Mutating a nanobody against a Pseudomonas HPt domain-containing protein

The target, an HPt domain-containing protein from Pseudomonas: MDAHVDKAVIAGLKDFMGDQYPVLLDAYLVDSDQRIALAEQAIAEHDMAALSLAIHSFKGSCGNIGALELARLCLELELAVDQQSQPMIDAVFTQIKTELAAVKSIFLLEIQASST

The starting nanobody, numbered sequentially along its chain: QVQLQESGGGLVQPGGSLRLSCAASGSIPSRNLMGWYRQTPGNQRELVATINSNGTPFYADSLKGRFTISRENAENTVYLQMNSLKPEDTAIYYCKYMPRTFGEPNPQYWGQGTQVTVSS

Predicted complex (target, then binder):
Amino acid sequence: MDAHVDKAVIAGLKDFMGDQYPVLLDAYLVDSDQRIALAEQAIAEHDMAALSLAIHSFKGSCGNIGALELARLCLELELAVDQQSQPMIDAVFTQIKTELAAVKSIFLLEIQASST
Amino acid sequence: QVQLQESGGGLVQPGGSLRLSCAASGSIPSRNLMGWYRQTPGNQRELVATINSNGTPFYADSLKGRFTISRENAENTVYLQMNSLKPEDTAIYYCKYMPRTFGEPNPQYWGQGTQVTVSS
């Protein structure tokens, strides 16, 4: 958890949202899939403006939920777009997908624990 | 320290509308979460809606689109627009605030509550 998600942010959200906390986590996971799909399409079409918009929005969502490494990687992808480096874009986007898988695993466990 | 000032509650007939507001003052970090809870006597408080400082809202499923949360450009005042009010909406409505500071505990603050009564 600590390497992927900020404990203080998650504890605060759990207390703040009460019984809606697992619903919030699920909504984040659904939105994440949509943002990744938009980013994949933008990369395939070489649409850097669309990529920047998708990743900027996703970075905000990651920050709001406490997914700090994911937010950091989103910032790195924005910088790679600014540098117009396709190899860096591809490499950082791969890291984003890998980190999201780790965050999903953590949040699915959190959703199950909150249901008990 | 954060202070919350609620207003806009009152008595309204079924089908009517009210707009609640909550102004947060004090040391307000740029990243924060604000929202509304409501409570009837003998029941747990239930979440109505939240809104992040970037304007992203979240609504509890039970409200079905009759309520809209928003925040002003200053981002320290949150509003709850309540339309098509029903007697079941009668409750004390509480503003809630939490900063979103990484790596540190994020203390939560409650308003004093404002009464909404829907009655003929």
């Amino acid at each position: 958890m600590d390497a992927h998600v900020d404990k203080a942010v998650i504890a605060g959200l759990k207390d703040f949202m009460g019984d809606q906390y697992p619903v919030l986590l699920d909504a984040y996971l659904v939105d994440s899939d949509q943002r990744i799909a938009l980013a994949e399409q933008a990369i395939a079409e070489h649409d850097m403006a669309a990529l920047s918009l998708a990743i900027h929005s996703f970075k905000g969502s990651c920050g709001n939920i406490g997914a700090l490494e994911l937010a950091r990687l989103c910032l790195e992808l924005e910088l790679a777009v600014d540098q117009q480096s396709q190899p860096m874009i591809d490499a950082v986007f791969t890291q984003i997908k890998t980190e999201l898988a780790a965050v999903k695993s953590i949040f699915l466990l959190e959703i199950q624990a909150s249901s008990t | 320290q954060v202070q919350l000032q609620e207003s806009g509650g009152g008595l309204v007939q079924p089908g009517g509308s009210l707009r609640l507001s909550c102004a947060a003052s004090g040391s307000i970090p740029s990243r924060n979460l604000m929202g509304w809870y409501r409570q009837t006597p003998g029941n747990q408080r239930e979440l109505v809606a939240t809104i992040n400082s970037n304007g992203t809202p979240f609504y509890a499923d039970s409200l079905k689109g009759r309520f809209t949360i928003s925040r002003e450009n200053a981002e320290n005042t949150v509003y709850l627009q309540m339309n098509s009010l029903k007697p079941e909406d009668t409750a004390i409505y509480y503003c809630k605030y939490m900063p979103r500071t990484f790596g540190e505990p994020n203390p939560q603050y409650w308003g004093q509550g404002t009464q909404v009564t829907v009655s003929s």

All structures and binding outcomes here come from computer prediction, not from measurement.

Round 1. Relative to the starting design, is T56S+M98L+R100I predicted to be a tighter or a looser binder?

Result: Tighter, and it becomes the template, the design that further mutations build on. In the binder's CDR3, Leu98 keeps methionine's contacts with target Gly12, Leu13 and Phe16. Ile100 gives up arginine's hydrogen bonds to target Asn64, but still rests against it and adds Val9. Position 56 in CDR2 makes no lasting contact either way. Elsewhere, binder Arg31 gains target Gly63, while binder Gln108 loses a hydrogen bond to Gly12. Extra nonpolar packing may help, but no single mutation can be credited.

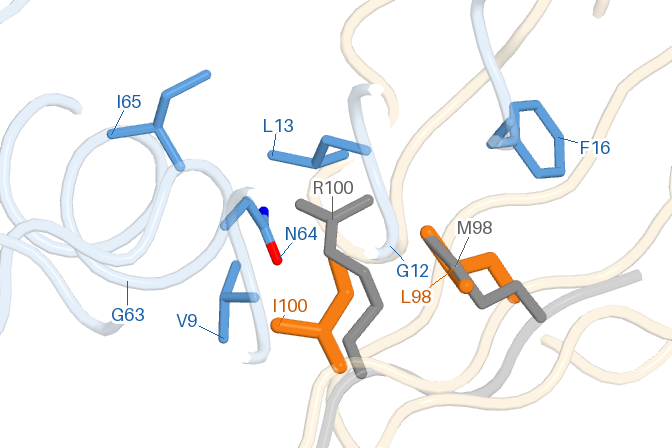
M98L and R100I near target Val9, Gly12, Leu13, Phe16 and Asn64, with old side chains gray, new ones orange and target residues blue. Dashes in these pictures mark polar contacts in a single prediction; a bond that most other predictions lack is treated as absent in the text.

Round 2. What does F58D do to predicted binding?

Result: It weakens binding greatly, leaving no reliable docked structure. The template's Phe58, in CDR2, lies against target Met17, Gln20, Val23 and Leu24. A short, charged aspartate is probably a poor cover for this largely hydrophobic helical surface.

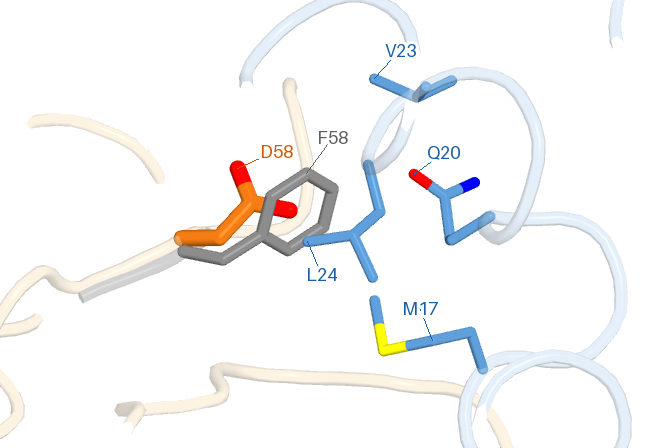
F58D overlaid on the template's pose, beside target Met17, Gln20, Val23 and Leu24.

Round 3. In your opinion, does L98Y push the predicted affinity up or down?

Result: Down, steeply, and the binder can no longer be placed with confidence. Binder Leu98 sits against target Gly12, Leu13 and Phe16. Since methionine also fits there, the site seems to suit aliphatic chains better than a broad ring with a polar tip.

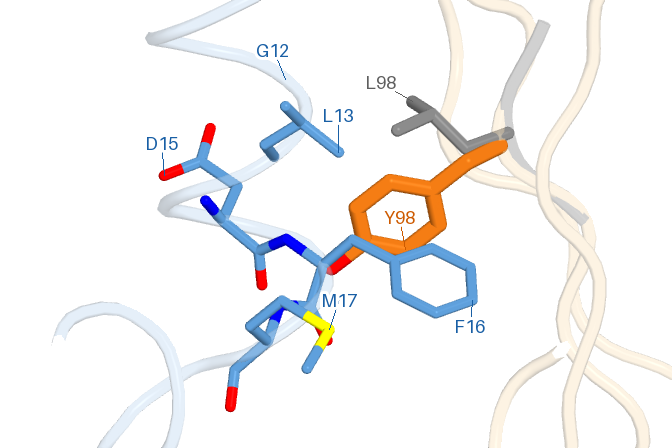
L98Y overlaid on the template's pose, beside target Gly12, Leu13 and Phe16.

Round 4. Is R31K expected to out-bind the template?

Result: No, it falls far short, with no dependable binding arrangement. Arg31, in CDR1, rests on target Gly63. Lysine keeps the charge, so the flat guanidinium group, with its longer reach and greater hydrogen-bonding capacity, may be what matters.

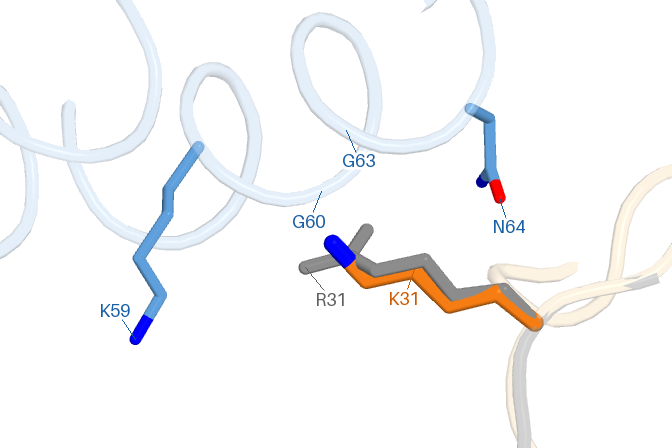
R31K overlaid on the template's pose, beside target Gly60, Gly63 and Asn64.

Round 5. Compared with the template, is T50L+N52L+F58M predicted to bind more tightly or more loosely?

Result: Far more loosely, and its position on the target is uncertain. In the template's CDR2, Thr50 meets target Phe16 and Met17, Asn52 meets Asn64, and Phe58 covers the patch from Met17 to Leu24. All the replacements are hydrophobic, so oiliness alone is apparently not enough, though their separate effects are unknown.

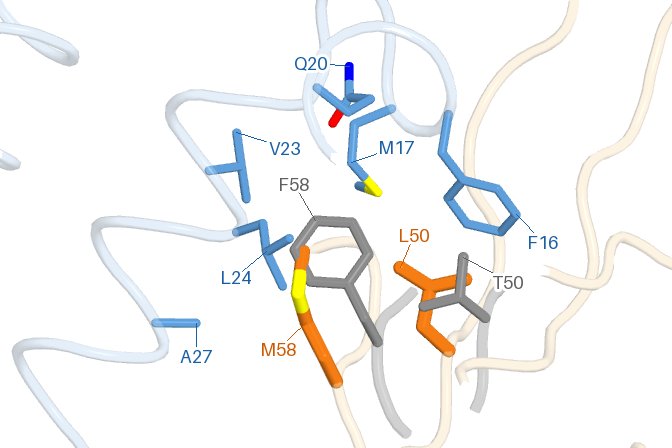
F58M and T50L near target Phe16, Met17, Gln20, Val23 and Leu24.

Round 6. What is the computed effect of N106S on binding?

Result: It weakens binding. Asn106, in CDR3, grazes target Ala8, Val9 and Gly12, whereas the shorter serine holds no lasting contact. Binder Lys96 also loses a hydrogen bond to the backbone of target Phe16. Binder Gln108 gains bonds to target Gly12 and Asp15, which seemingly fail to compensate.

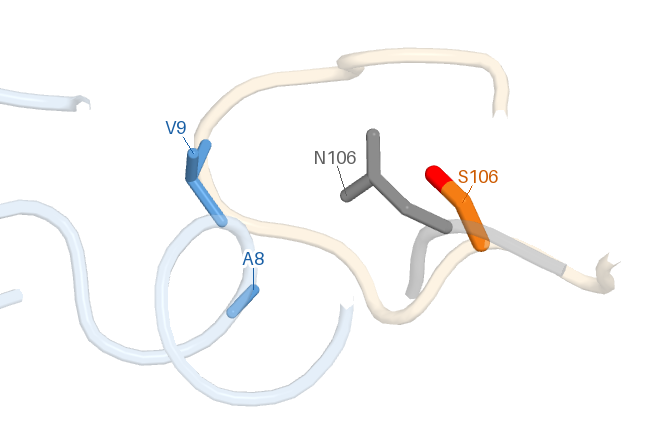
N106S near target Ala8 and Val9.

Round 7. Would you expect P99Q+F102P+Q108S to move the modelled affinity up or down?

Result: Up, and this variant becomes the template. All three sites are in CDR3. Position 99 stays clear of the target. Pro102 keeps phenylalanine's contacts with target Val9 and Leu68 but drops Asp6 and Gly63, and Ser108 only brushes target Asp15 and Phe16, where glutamine leaned on Asp15. These reduced contacts do not explain the gain. Removing one proline and adding another may favor a better loop shape.

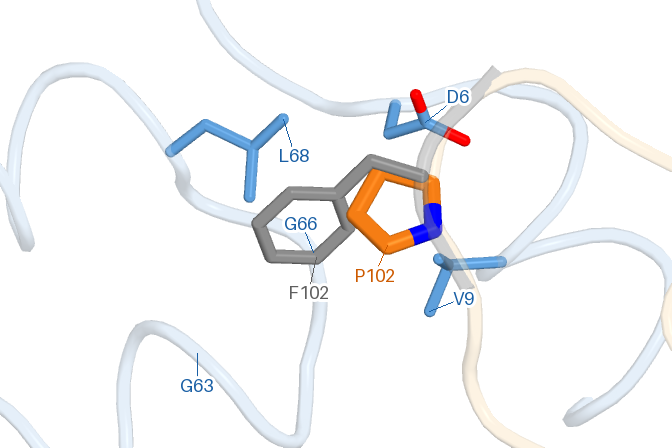
F102P near target Asp6, Val9, Gly63 and Leu68.

Round 8. Can N54D out-bind the template in the prediction?

Result: Yes, it can, and it is carried forward as the template. Asn54, in CDR2, only skims target Gly60, Ser61 and Asn64, while Asp54 forms a hydrogen bond with Asn64. A carboxylate is a strong acceptor for an amide, which plausibly outweighs binder Arg31 no longer packing against that residue.

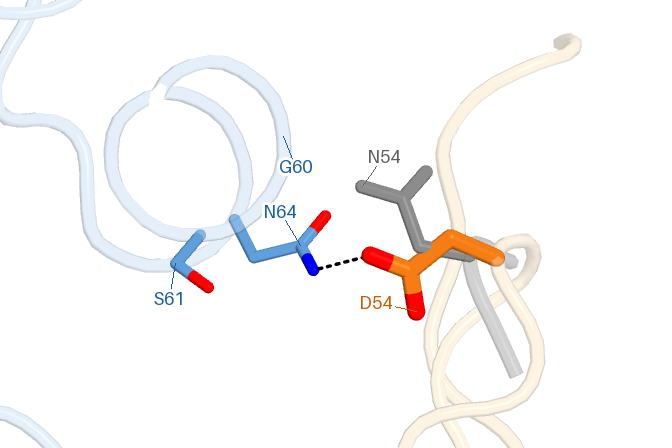
N54D near target Gly60, Ser61 and Asn64.

Round 9. Is N52V+F58I+L98W predicted to be a tighter or a looser binder than the template?

Result: Much looser, with no trustworthy complex. The mutations remove the binder's amide beside target Asn64, take its ring off the Met17 to Leu24 patch, and put a large ring against Gly12, Leu13 and Phe16. The latter two echo rounds 2 and 3, but any of them could be responsible.

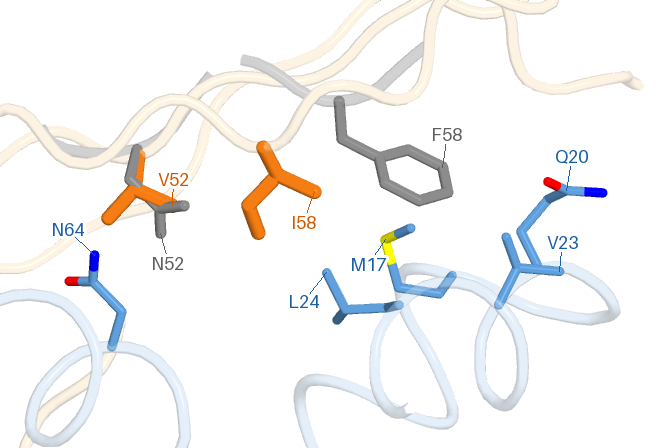
F58I and N52V overlaid on the template's pose, beside target Met17, Gln20, Val23, Leu24 and Asn64.

Round 10. What does K96Y do to modelled binding?

Result: It weakens binding severely, and no convincing docking emerges. Lys96, at the base of CDR3, lies against target Phe16. A slender, flexible chain can follow the side of that ring, while a rigid tyrosine may crowd it.

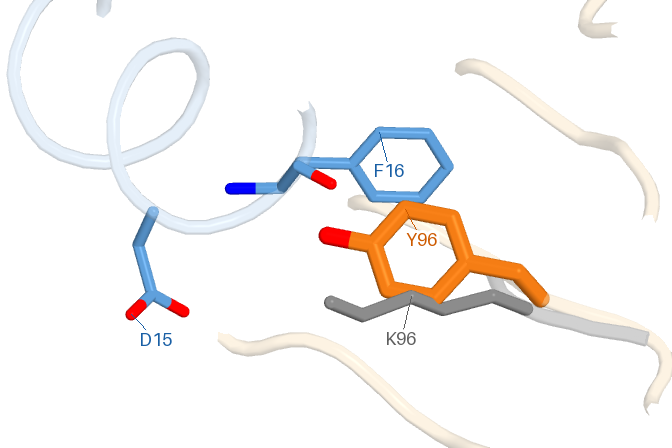
K96Y overlaid on the template's pose, beside target Asp15 and Phe16.

Round 11. What is your view: does G35N raise or lower the predicted affinity?

Result: It lowers it sharply, leaving the binder's placement unresolved. Gly35, at the end of CDR1, makes only a glancing contact with target Phe16. Having no side chain, it probably leaves room that the target's ring needs.

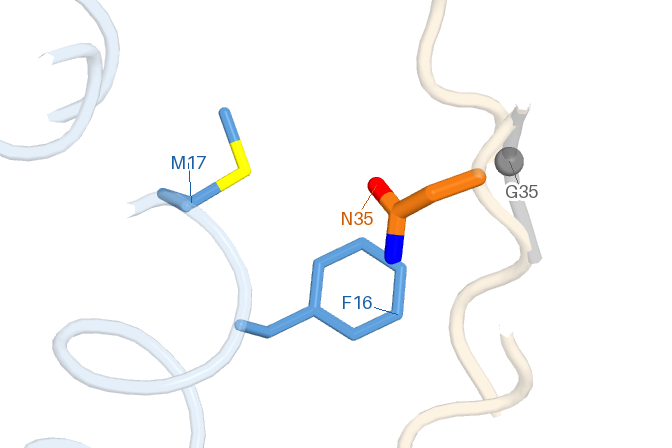
G35N overlaid on the template's pose, beside target Phe16 and Met17.

Round 12. Is I100N+G103Y+E104F predicted to out-bind the template?

Result: No, it falls well short. In CDR3, Asn100 swaps isoleucine's packing on target Val9 for a hydrogen bond to the Asn64 backbone. Tyr103 keeps the backbone bond to target Asp6 and adds Leu68, while position 104 still only brushes Ala8. Binder Arg31 trades its hydrogen bonds to target Gly60 and Asn64 for one to Gly63. Losing Val9 and shifting Arg31 are both plausible costs.

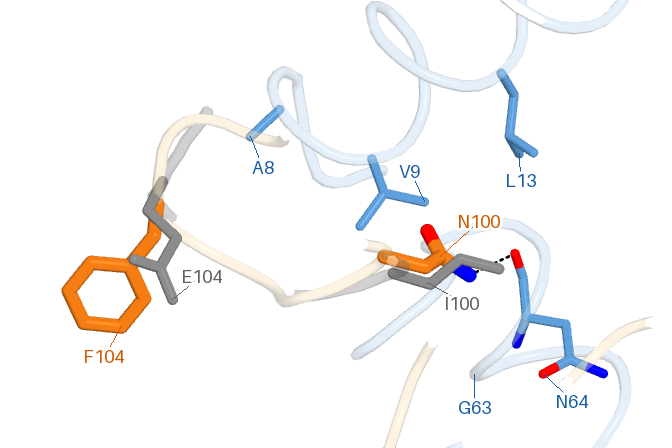
I100N and E104F near target Ala8, Val9 and Asn64.

Round 13. Relative to the template, is Y97I+L98H+T101Q a tighter or a looser binder as computed?

Result: Looser by a wide margin. His98 keeps target Gly12 and Phe16 but loses Leu13, and binder Asn106 loses a hydrogen bond to the backbone of target Ala8. Binder positions 97 and 101 still only graze Phe16 and Val9, respectively. A polar ring at 98 is a likely contributor, given round 3, but it is not tested alone.

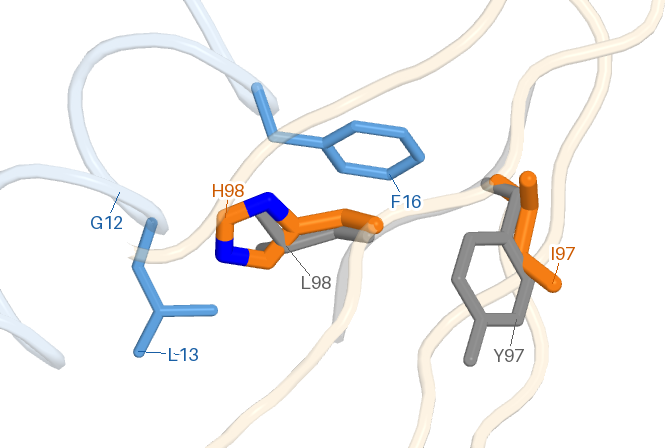
L98H and Y97I near target Gly12, Leu13 and Phe16.

Round 14. What is L33M+G35V+T101V predicted to do to binding?

Result: It weakens binding drastically, and no firm pose is found. In the template, Leu33 of CDR1 presses on target Phe16, Gly35 lightly touches it, and Thr101 skims Val9. Valine may fill the same space as asparagine in round 11, though the other mutations could contribute.

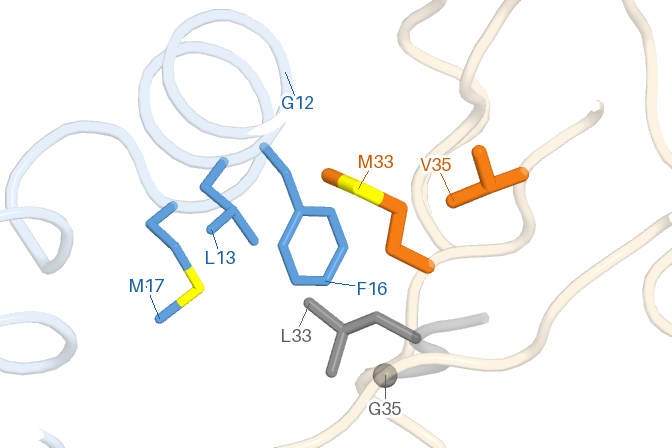
L33M and G35V near target Leu13, Phe16 and Met17.

Round 15. Would you say L33W pushes the expected affinity up or down?

Result: Down. Binder Leu33 contacts only target Phe16, whereas tryptophan also reaches Leu13, Leu24 and Asn64 and hydrogen-bonds to the Asn64 backbone. The wider contact does not account for a loss, although so large a ring may fit with some strain.

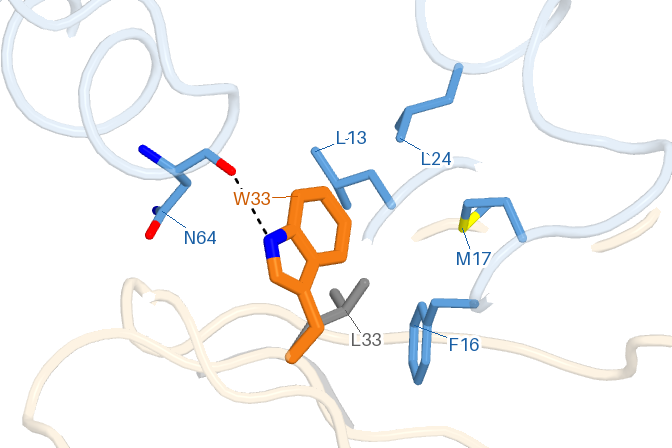
L33W near target Leu13, Phe16, Leu24 and Asn64.

Round 16. Can Y97Q beat the template's predicted binding?

Result: No, it falls short. Either residue at this CDR3 position makes only slight contact with target Phe16. Binder Asn106, however, exchanges its hydrogen bond to target Ala8 for packing on Val9. That bond also disappears in round 13, so Tyr97 may help hold the loop in shape.

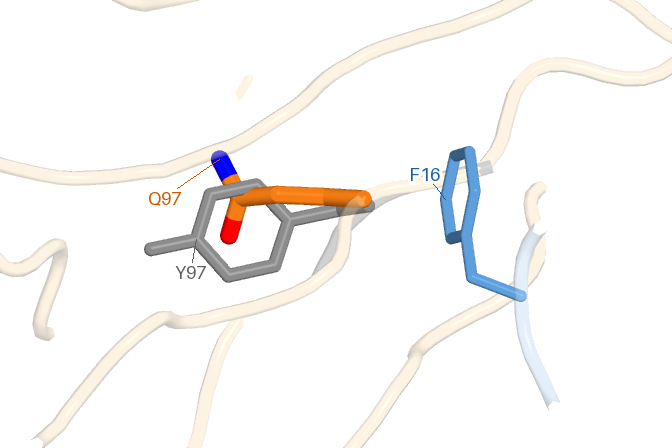
Y97Q near target Phe16.

Round 17. Is P102E modelled as a tighter or a looser binder than the template?

Result: Far looser. Binder Pro102 touches target Val9 and Leu68, but glutamate keeps only Leu68, and binder Arg31 loses its hydrogen bond to the backbone of target Gly60. Phenylalanine and proline both offer this spot a nonpolar surface, while a carboxylate probably suits it poorly and may be repelled by target Asp6.

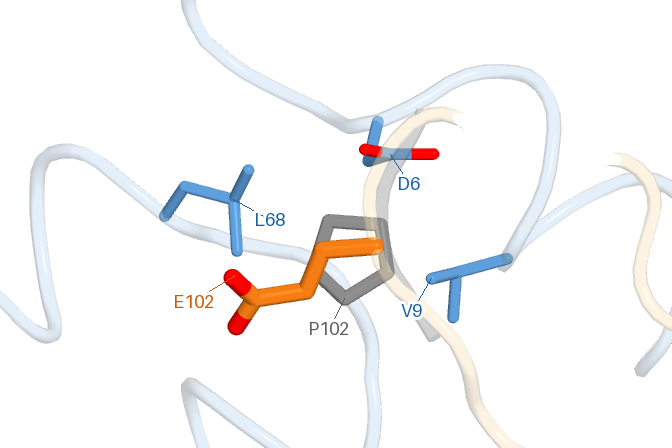
P102E near target Asp6, Val9 and Leu68.

Round 18. What does G103S do to computed binding?

Result: Nothing notable; binding holds about steady and the template stays. Ser103, in CDR3, preserves glycine's backbone hydrogen bond to Asp6, in a target loop, and adds another to the same residue. An exposed bond like this may gain little over bonding to water.

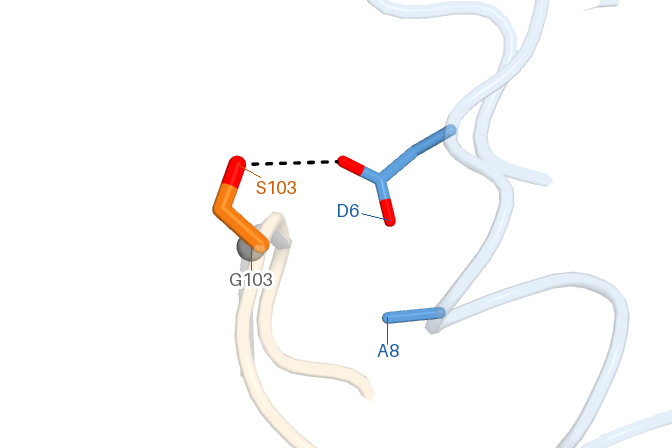
G103S near target Asp6 and Ala8.

The best design overall is the round 8 template, carrying N54D+T56S+M98L+P99Q+R100I+F102P+Q108S. It has a confidently modelled interface and is predicted to bind far better than the starting nanobody.

Its sequence: QVQLQESGGGLVQPGGSLRLSCAASGSIPSRNLMGWYRQTPGNQRELVATINSDGSPFYADSLKGRFTISRENAENTVYLQMNSLKPEDTAIYYCKYLQITPGEPNPSYWGQGTQVTVSS

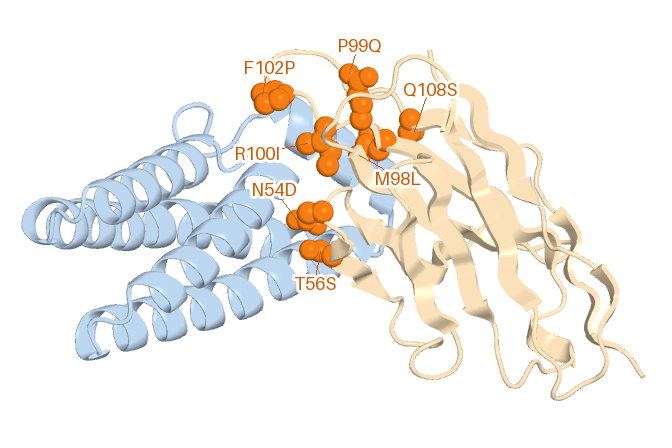
The whole final complex, with the target pale blue, the binder pale orange and side chains that differ from the start as orange spheres.

The predictions favor a close fit around target Phe16, built from binder Leu33, Thr50, Lys96 and an aliphatic residue such as leucine at 98, with glycine leaving room at 35 and framework Tyr37 bonding to the target's backbone. Next to it, the target patch from Met17 to Leu24 is best served by binder Phe58, alongside framework Leu47. Target Val9 and Leu68 suit nonpolar partners, here Ile100 and Pro102, although both arrive with other mutations.

Around target Gly60, Gly63 and Asn64, the predictions favor polar binder residues: arginine specifically at 31 and aspartate at 54, with Asn52 retained. Binder Asn106 bonds to the backbone of target Ala8, perhaps supported by Tyr97, and either glycine or serine at 103 provides the backbone bond to target Asp6.

They disfavor large rings at binder positions 33, 96 and 98, added bulk at 35, and acidic side chains at 58 and 102. Extra contacts alone do not reliably improve predicted binding to this target.